# A helical minibinder against a phasin domain

An isoleucine near the end of a helix, with a glutamate for a neighbour, marks this site on a phasin domain-containing protein from Bacteroidota. Around it lie methionines, other nonpolar side chains and a scattering of charges. The binder is a 63-residue miniprotein.

Target sequence: MGFTACNSKIDEKTLSEINQFGTDWTALGEQASTWSQQLTETATQAKEFAAKQSEMVATTANIKDEAMKAKIAEMAQSATANSEKLESMTTEWNSFKTTWDETTTQFTEWKEKVAKGEIKPADAVKGLADFKTKMSDAQARFESWNTAYAETKTSCDQNMAAADELAKSIENPSAKK

Starting binder: MLDPEDQLIFAVIFLRVYQSTGRGRYTRSELRRIIRSMIRLAERVDSERAKEAREFLIRLLNQ

Computed backbone of the complex, before any changes:
Amino acid sequence: MGFTACNSKIDEKTLSEINQFGTDWTALGEQASTWSQQLTETATQAKEFAAKQSEMVATTANIKDEAMKAKIAEMAQSATANSEKLESMTTEWNSFKTTWDETTTQFTEWKEKVAKGEIKPADAVKGLADFKTKMSDAQARFESWNTAYAETKTSCDQNMAAADELAKSIENPSAKK
Amino acid sequence: MLDPEDQLIFAVIFLRVYQSTGRGRYTRSELRRIIRSMIRLAERVDSERAKEAREFLIRLLNQ
Repeated sequence: MGFTACNSKIDEKTLSEINQFGTDWTALGEQASTWSQQLTETATQAKEFAAKQSEMVATTANIKDEAMKAKIAEMAQSATANSEKLESMTTEWNSFKTTWDETTTQFTEWKEKVAKGEIKPADAVKGLADFKTKMSDAQARFESWNTAYAETKTSCDQNMAAADELAKSIENPSAKK
Repeated sequence: MLDPEDQLIFAVIFLRVYQSTGRGRYTRSELRRIIRSMIRLAERVDSERAKEAREFLIRLLNQ
């Protein structure tokens, strides 16, 4: 029994599911790209803030108020920790992005072969199941990252708010002699 | 709670570090009011650091 390259033997339901997976994969990729932009912006802000806090520790070493020096040191430690967590997430994201792009290419090429009738129907069903597993794994990674990012972002915001409170100390001149 | 010299040291470093990037929390008007008040505070403090703070603040006010 010959196989013709111009006709697919795969049923219509499987083709529809392959097309739907492609749509879902693309949508997840767009969501991930938006998240990556947020991560990059927050990581840049956190790194700048950590550098500023480190400079403030160094230049306030000679003030007399020990409580204020302790607060500045604690804020600098927190700022550095937050920045390091965001850099770690960025590294993980870059590795994931590479794998994501490779998988996208594999799916696109595989889908073209299915459309040309170059993949046996049973292999097309199995291939789709394999790609669905990759998407499920990616979704779990995003959920974990989104949780860790939200916690770190909250800590960054709290630390910046604490710095704003310290800055209020210069809004009015000291009444002390 | 800060004594005047500690406040001046903190004010100078805050203004140099946070405002020099153009990402300050204060409007230009608020910043100028704060700078003027710190200049007046520096005039009350008899120290070399207060004189240096005053010179920096005046330069910043004139930008």

Nothing here is measured: structures and binding effects are all computational predictions. Each mutant is built from the best design so far, the incumbent, and compared with it. Changed residues always belong to the binder.

## Leu41→Glu

Leu41, in helix 2, rests against target Pro173. Swapped into the incumbent, this change is predicted to impair binding severely. No reliable pose emerges, perhaps because a carboxylate suits proline's nonpolar ring poorly. Leucine stays.

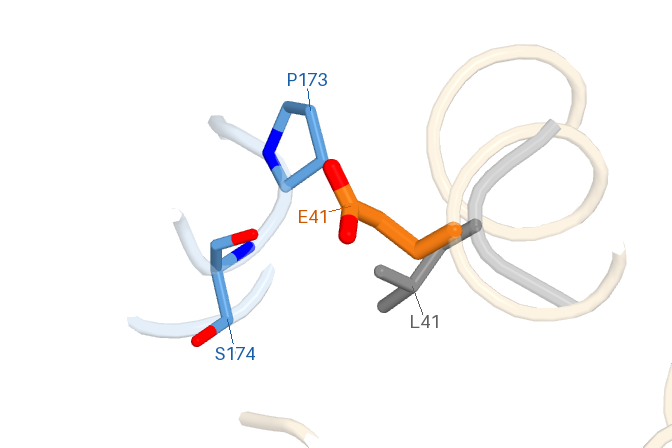
Leu41→Glu overlaid on the incumbent's pose near target Pro173 and Ser174, with the old side chain gray, the new orange and the target blue. Here and below, any dashes link polar atoms that lie close in one sampled model; the discussion ignores those that don't recur across predictions.

## Phe10→Ile and Val17→Gln

Both lie in helix 1. Phe10 contacts target Met56, Met68, Ile72, Leu166 and Ile170; Val17 meets target Lys52 and Glu55. For predicted binding, the pair is beneficial, and this mutant becomes the incumbent.

Ile10 keeps target Met68 and Ile170, while Gln17 hydrogen-bonds to the target's Glu55 and Lys52 backbone. Binder Phe14 gains target Met56, which binder Tyr18 leaves. An amide plausibly suits charged neighbours better than valine does, though the credit cannot be divided.

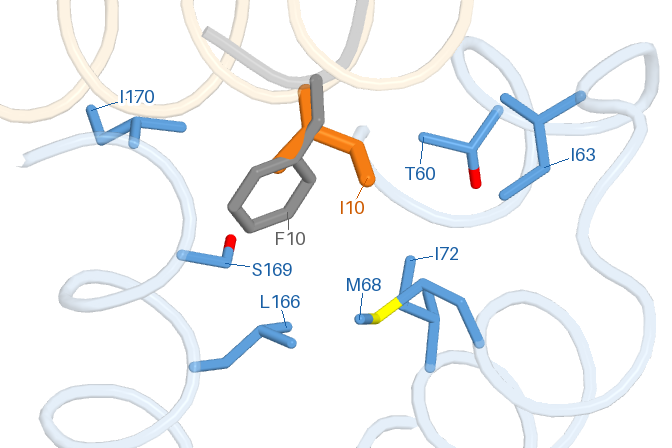
Phe10→Ile among target Ile63, Met68, Ile72, Leu166 and Ile170.

## Leu2→Ala and Leu41→Tyr

Leu2, in the opening loop, touches target Asp65 and Met68, and its backbone hydrogen-bonds to target Ser174, which Leu41 now only grazes. What these changes produce is much weaker predicted binding, and both are dropped. With no dependable pose, lost nonpolar surface and added bulk are both possible causes.

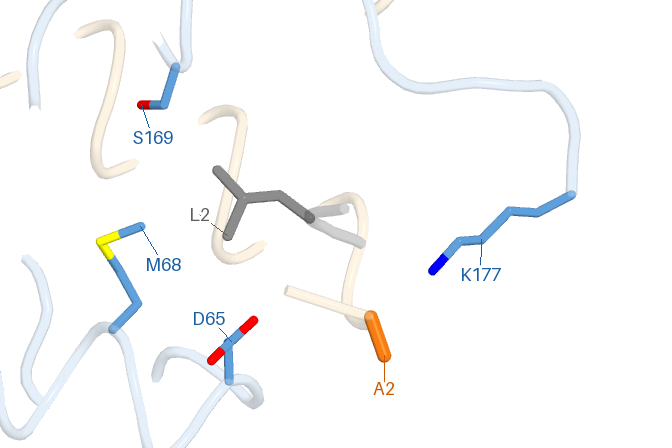
Leu2→Ala overlaid on the incumbent's pose near target Asp65 and Met68.

## Pro4→Val and Gln7→Lys

Early in helix 1, Pro4 brushes target Ser174 and Lys177, while Gln7 hydrogen-bonds to the target backbone at Ser169, Asn172 and Ser174. In the incumbent, these changes sharply impair modelled binding and are rejected. Val4 has no lasting contact, and Lys7 only skims target Ile170 and Pro173. Lysine seems a poor substitute for an amide that both donates and accepts hydrogen bonds.

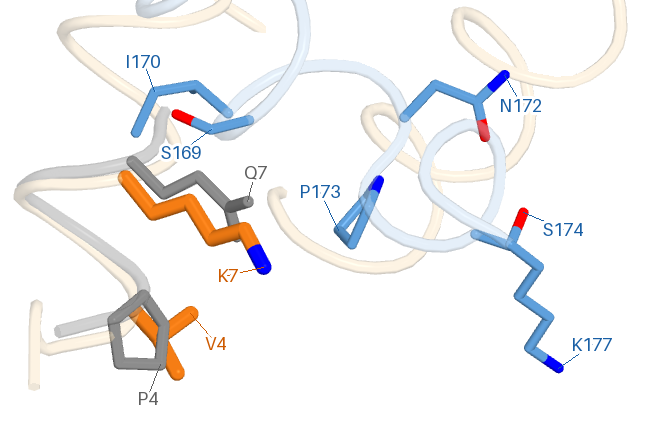
Pro4→Val and Gln7→Lys beside target Ser169, Ile170, Asn172, Pro173 and Ser174.

## Pro4→Val and Gln19→Arg

Pro4 lies at the interface's fringe; Gln19, also in helix 1, has no steady partner on the target. For predicted binding, the pair is harmful and is set aside. Neither new residue engages the target. Proline may help start the helix, but its replacement is never tested alone.

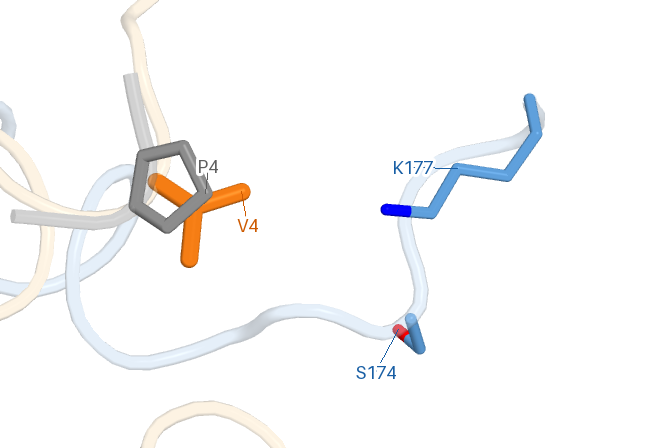
Pro4→Val near target Ser174 and Lys177.

## Tyr18→Ala

Tyr18, in helix 1, no longer holds any steady target contact. What this change produces is tighter predicted binding, making this mutant the incumbent.

Ala18 makes no contact either, but the interface shifts. Binder Ile10 reaches target Ile72, binder Leu15 meets target Glu171, and binder Gln7 bonds to the backbone of target Ile170. Removing an idle ring may let the helix settle, and alanine favors helices; the effect appears indirect.

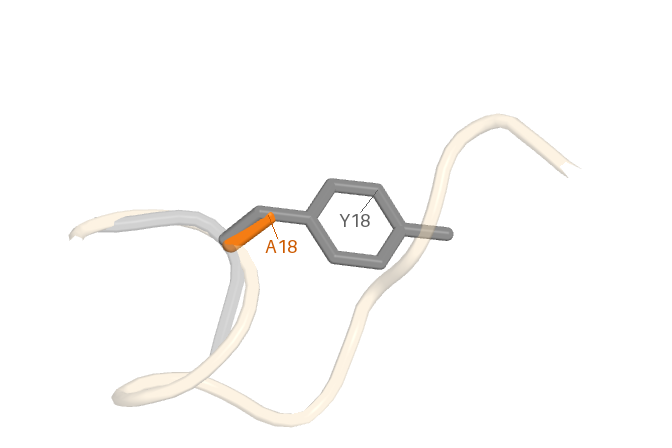
Tyr18→Ala, with no target residue close enough to draw.

## Ile10→Leu and Arg16→Phe

Ile10 nestles against target Met68, Ile72 and Ile170, and Arg16 forms a salt bridge with target Glu55. Swapped in, the changes impair predicted binding, so neither is kept. Leu10 trades target Ile72 for Thr60 and Ile63, while Phe16 finds no partner. Target Glu55 also loses its hydrogen bond from binder Gln17, so stripping its polar partners is a likely cost.

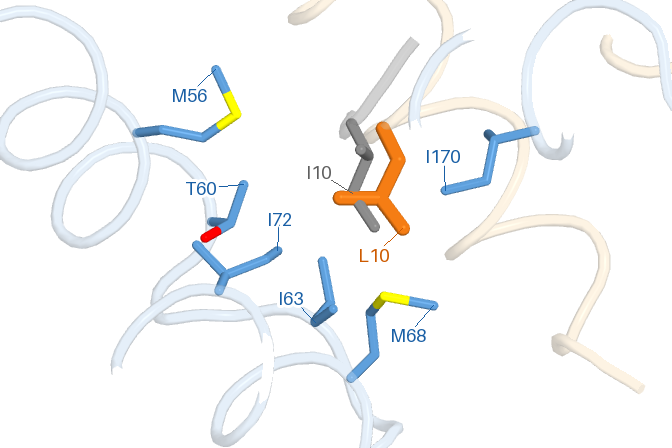
Ile10→Leu among target Thr60, Ile63, Met68, Ile72 and Ile170.

## Ala11→Glu and Arg25→Gln

Ala11, in helix 1, grazes target Ile170 and Glu171. Arg25, in a loop, bridges to target Asp164 and Glu171. For computed binding, the pair is very harmful and is discarded. Glu11 lies against target Ile170, and Gln25 merely brushes target Lys168. Removing positive charge while adding negative charge probably suits this acidic patch badly.

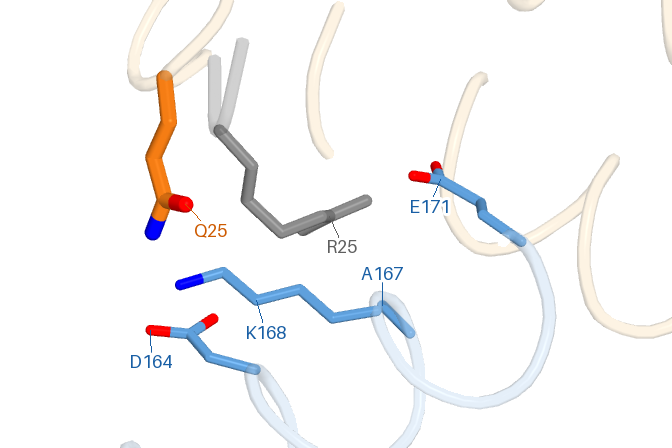
Arg25→Gln facing target Asp164, Lys168 and Glu171.

## Ile9→Phe and Arg33→Ala

Ile9, in helix 1, leans on target Ile63; Arg33, in helix 2, skims target Asn172 and Ser174. The result is far weaker predicted binding, and the incumbent stands. Neither replacement holds a contact, and the salt bridges from binder Glu5 and Arg16 vanish. The ring may fit poorly where isoleucine sat.

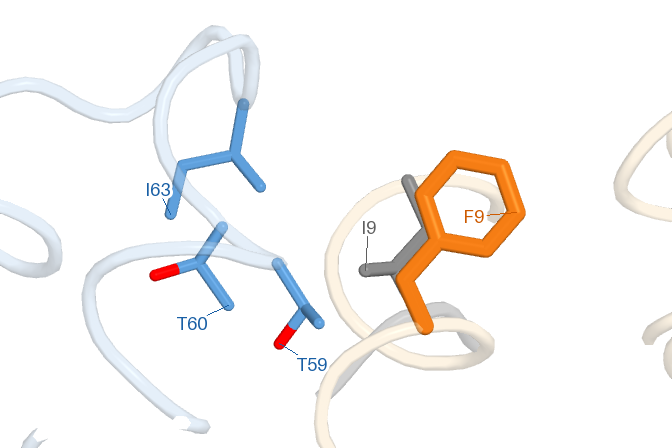
Ile9→Phe near target Thr59, Thr60 and Ile63.

## Glu5→Asn and Ile9→Met

Glu5, in helix 1, pairs with target Lys64, next to Ile9's contact with target Ile63. Introduced together, the changes greatly impair predicted binding and are rejected. Asn5 loses the salt bridge, as does binder Asp3, and Met9 only grazes target Thr59 and Ile63. This target loop apparently prefers acidic partners beside a compact, branched side chain.

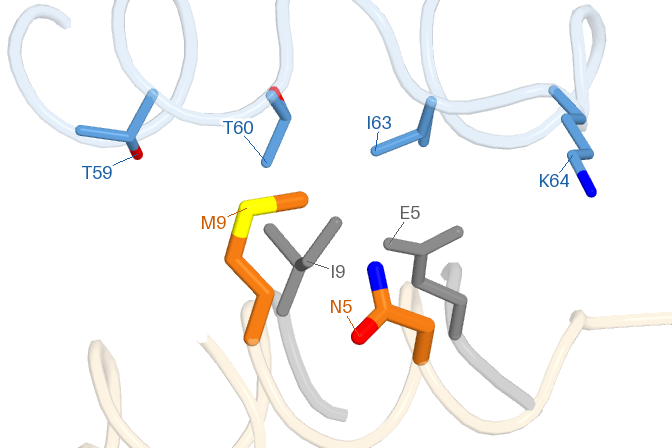
Glu5→Asn and Ile9→Met beside target Thr59, Ile63 and Lys64.

## Ile13→Ala and Phe56→Glu

Ile13, in helix 1, covers target Met56 and Thr59. The binder's Phe56, in helix 3, has no steady target contact. For modelled binding, the pair is harmful and is dropped. Ala13 retains only target Met56, and binder Glu56 stays unengaged. Thinner packing could explain the loss, as could a disturbed binder fold.

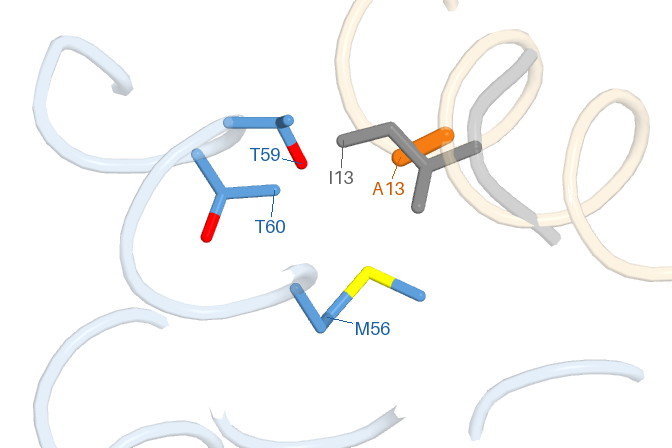
Ile13→Ala opposite target Met56, Thr59 and Thr60.

## Asp6→Ser

Asp6, in helix 1, sits against target Ile63 and hydrogen-bonds to the target backbone at Lys64 and Asp65. What this change produces is much weaker predicted binding, with no trustworthy pose. Serine, shorter and neutral, probably cannot replace a carboxylate's grip on backbone amides. Aspartate stays.

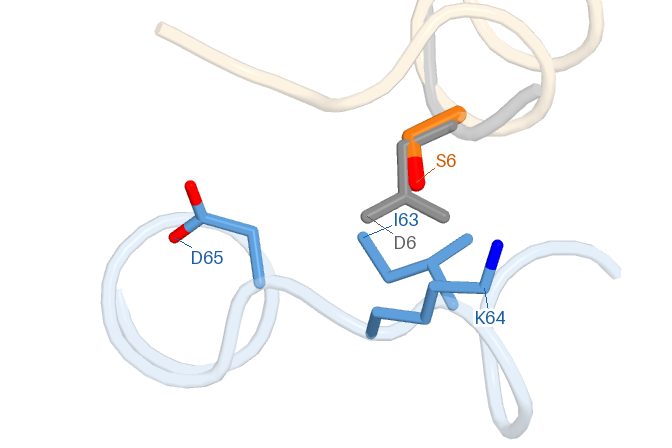
Asp6→Ser overlaid on the incumbent's pose at target Ile63, Lys64 and Asp65.

## Leu15→Ile and Ile34→Val

Leu15 in helix 1 and Ile34 in helix 2 both touch target Glu171, and Ile34 also reaches target Asn172. Swapped in, these changes impair predicted binding and are not retained. Ile15 now just grazes the glutamate, and Val34 loses the asparagine, suggesting that reach matters even in conservative changes.

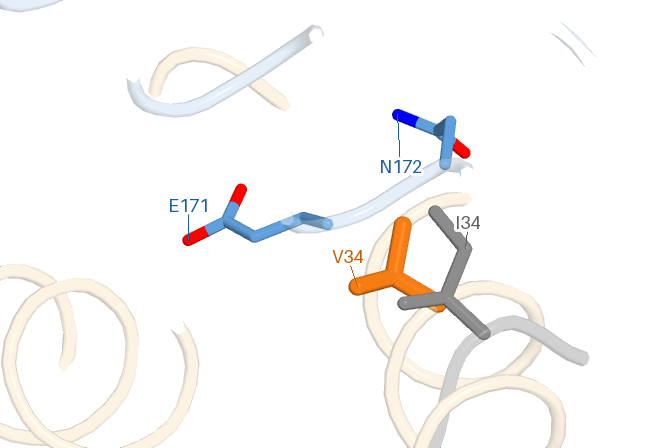
Ile34→Val beside target Glu171 and Asn172.

## Asp6→His and Phe14→Tyr

Asp6 holds the target loop's backbone, while Phe14, in helix 1, contacts target Met56, Leu166 and Ala167. For predicted binding, the pair is severely harmful and is discarded. No credible pose remains. Losing the aspartate could suffice, as the serine mutant suggests, so tyrosine's own effect is unknown.

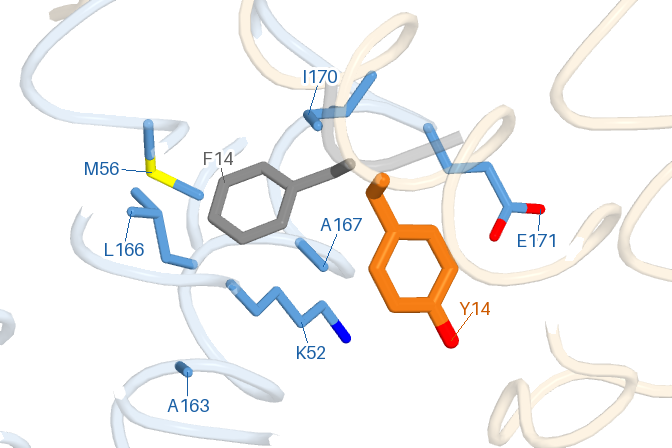
Phe14→Tyr among target Met56, Leu166, Ala167 and Ile170.

## Phe14→Asn and Arg25→Gln

Phe14 spans a nonpolar patch, and Arg25 pairs with target Asp164 and Glu171. Together the changes yield weaker predicted binding, leaving the incumbent in place. Asn14 keeps only target Ala167; Gln25 hydrogen-bonds to target Asp164 but forms no salt bridge. Small or neutral amides apparently replace neither the ring's surface nor arginine's charge.

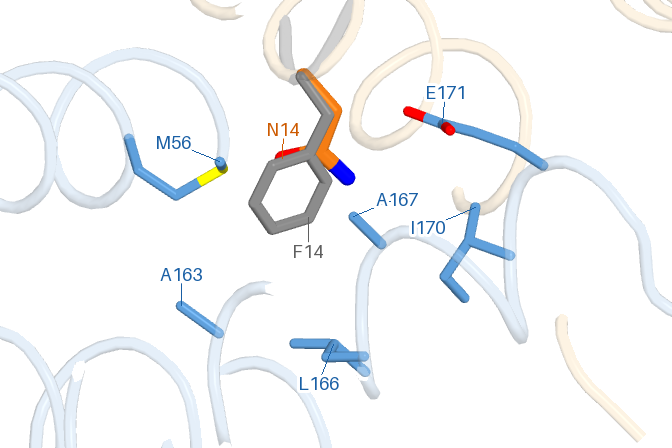
Phe14→Asn among target Met56, Leu166 and Ala167.

## Leu2→Phe and Met38→Leu

Leu2 now touches target Asp65, and Met38, in helix 2, brushes target Ile170 and Glu171. Swapped in, the changes leave predicted binding about the same, and the incumbent is retained. Phe2 grazes target Met68, and Leu38 grazes target Glu171. These peripheral positions seem to tolerate other sizeable nonpolar residues.

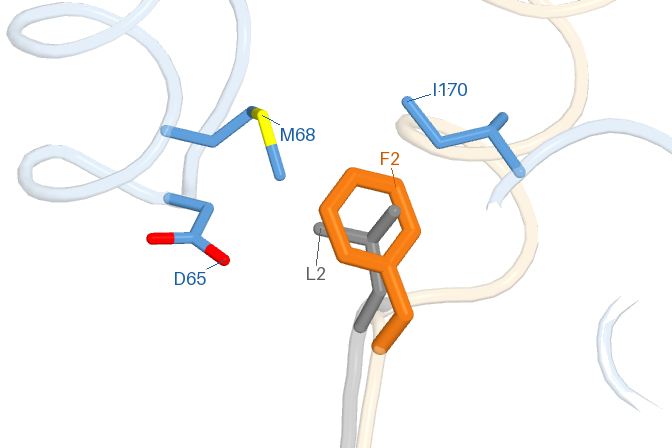
Leu2→Phe near target Asp65, Met68 and Ile170.

## Gln7→Lys and Ile34→Arg

Gln7 hydrogen-bonds to the backbone of target Ile170, and Ile34 rests on target Glu171 and Asn172. For computed binding, the pair is harmful and is rejected. Lys7 bonds to the target backbone at Asn172, and Arg34 at Glu171, without a salt bridge. The contacts do not readily explain the decline.

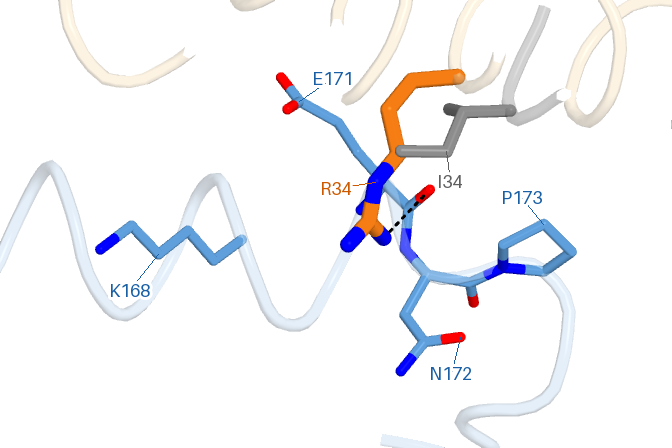
Ile34→Arg beside target Lys168, Glu171, Asn172 and Pro173.

## The resulting design

The best design carries Phe10→Ile, Val17→Gln and Tyr18→Ala. It is predicted to bind far better than the starting design, with a confidently modelled interface.

Final binder: MLDPEDQLIIAVIFLRQAQSTGRGRYTRSELRRIIRSMIRLAERVDSERAKEAREFLIRLLNQ

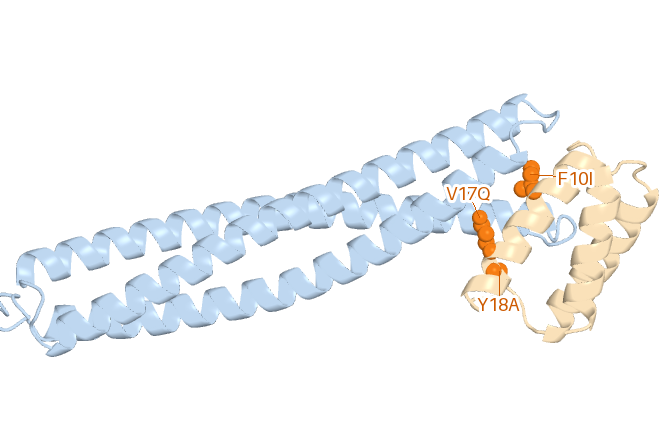
The final complex, target pale blue and binder pale orange, with changed side chains as orange spheres.

## What this target wants from a binder

The predictions favor a nonpolar stripe along the binder's first helix: isoleucines at 9, 10 and 13 and phenylalanine at 14, covering target Met56, Ile63, Met68, Ile72, Leu166 and Ile170.

They also favor complementary polar groups around it. Binder Asp6 grips the target loop's backbone, with binder Asp3 and Glu5 facing target Lys64. Binder Arg16 and Gln17 serve target Glu55, binder Arg25 bridges target Asp164 and Glu171, and binder Gln7 bonds to the backbone of target Ile170. Binder Leu15 and Ile34 supply the reach to target Glu171.

On these predictions, avoid serine at binder position 6, glutamate at 41 and an idle tyrosine at 18, where alanine does better. Evidence from paired changes, which is less certain, also argues against shrinking the nonpolar stripe, neutralizing position 25, or placing lysine at 7.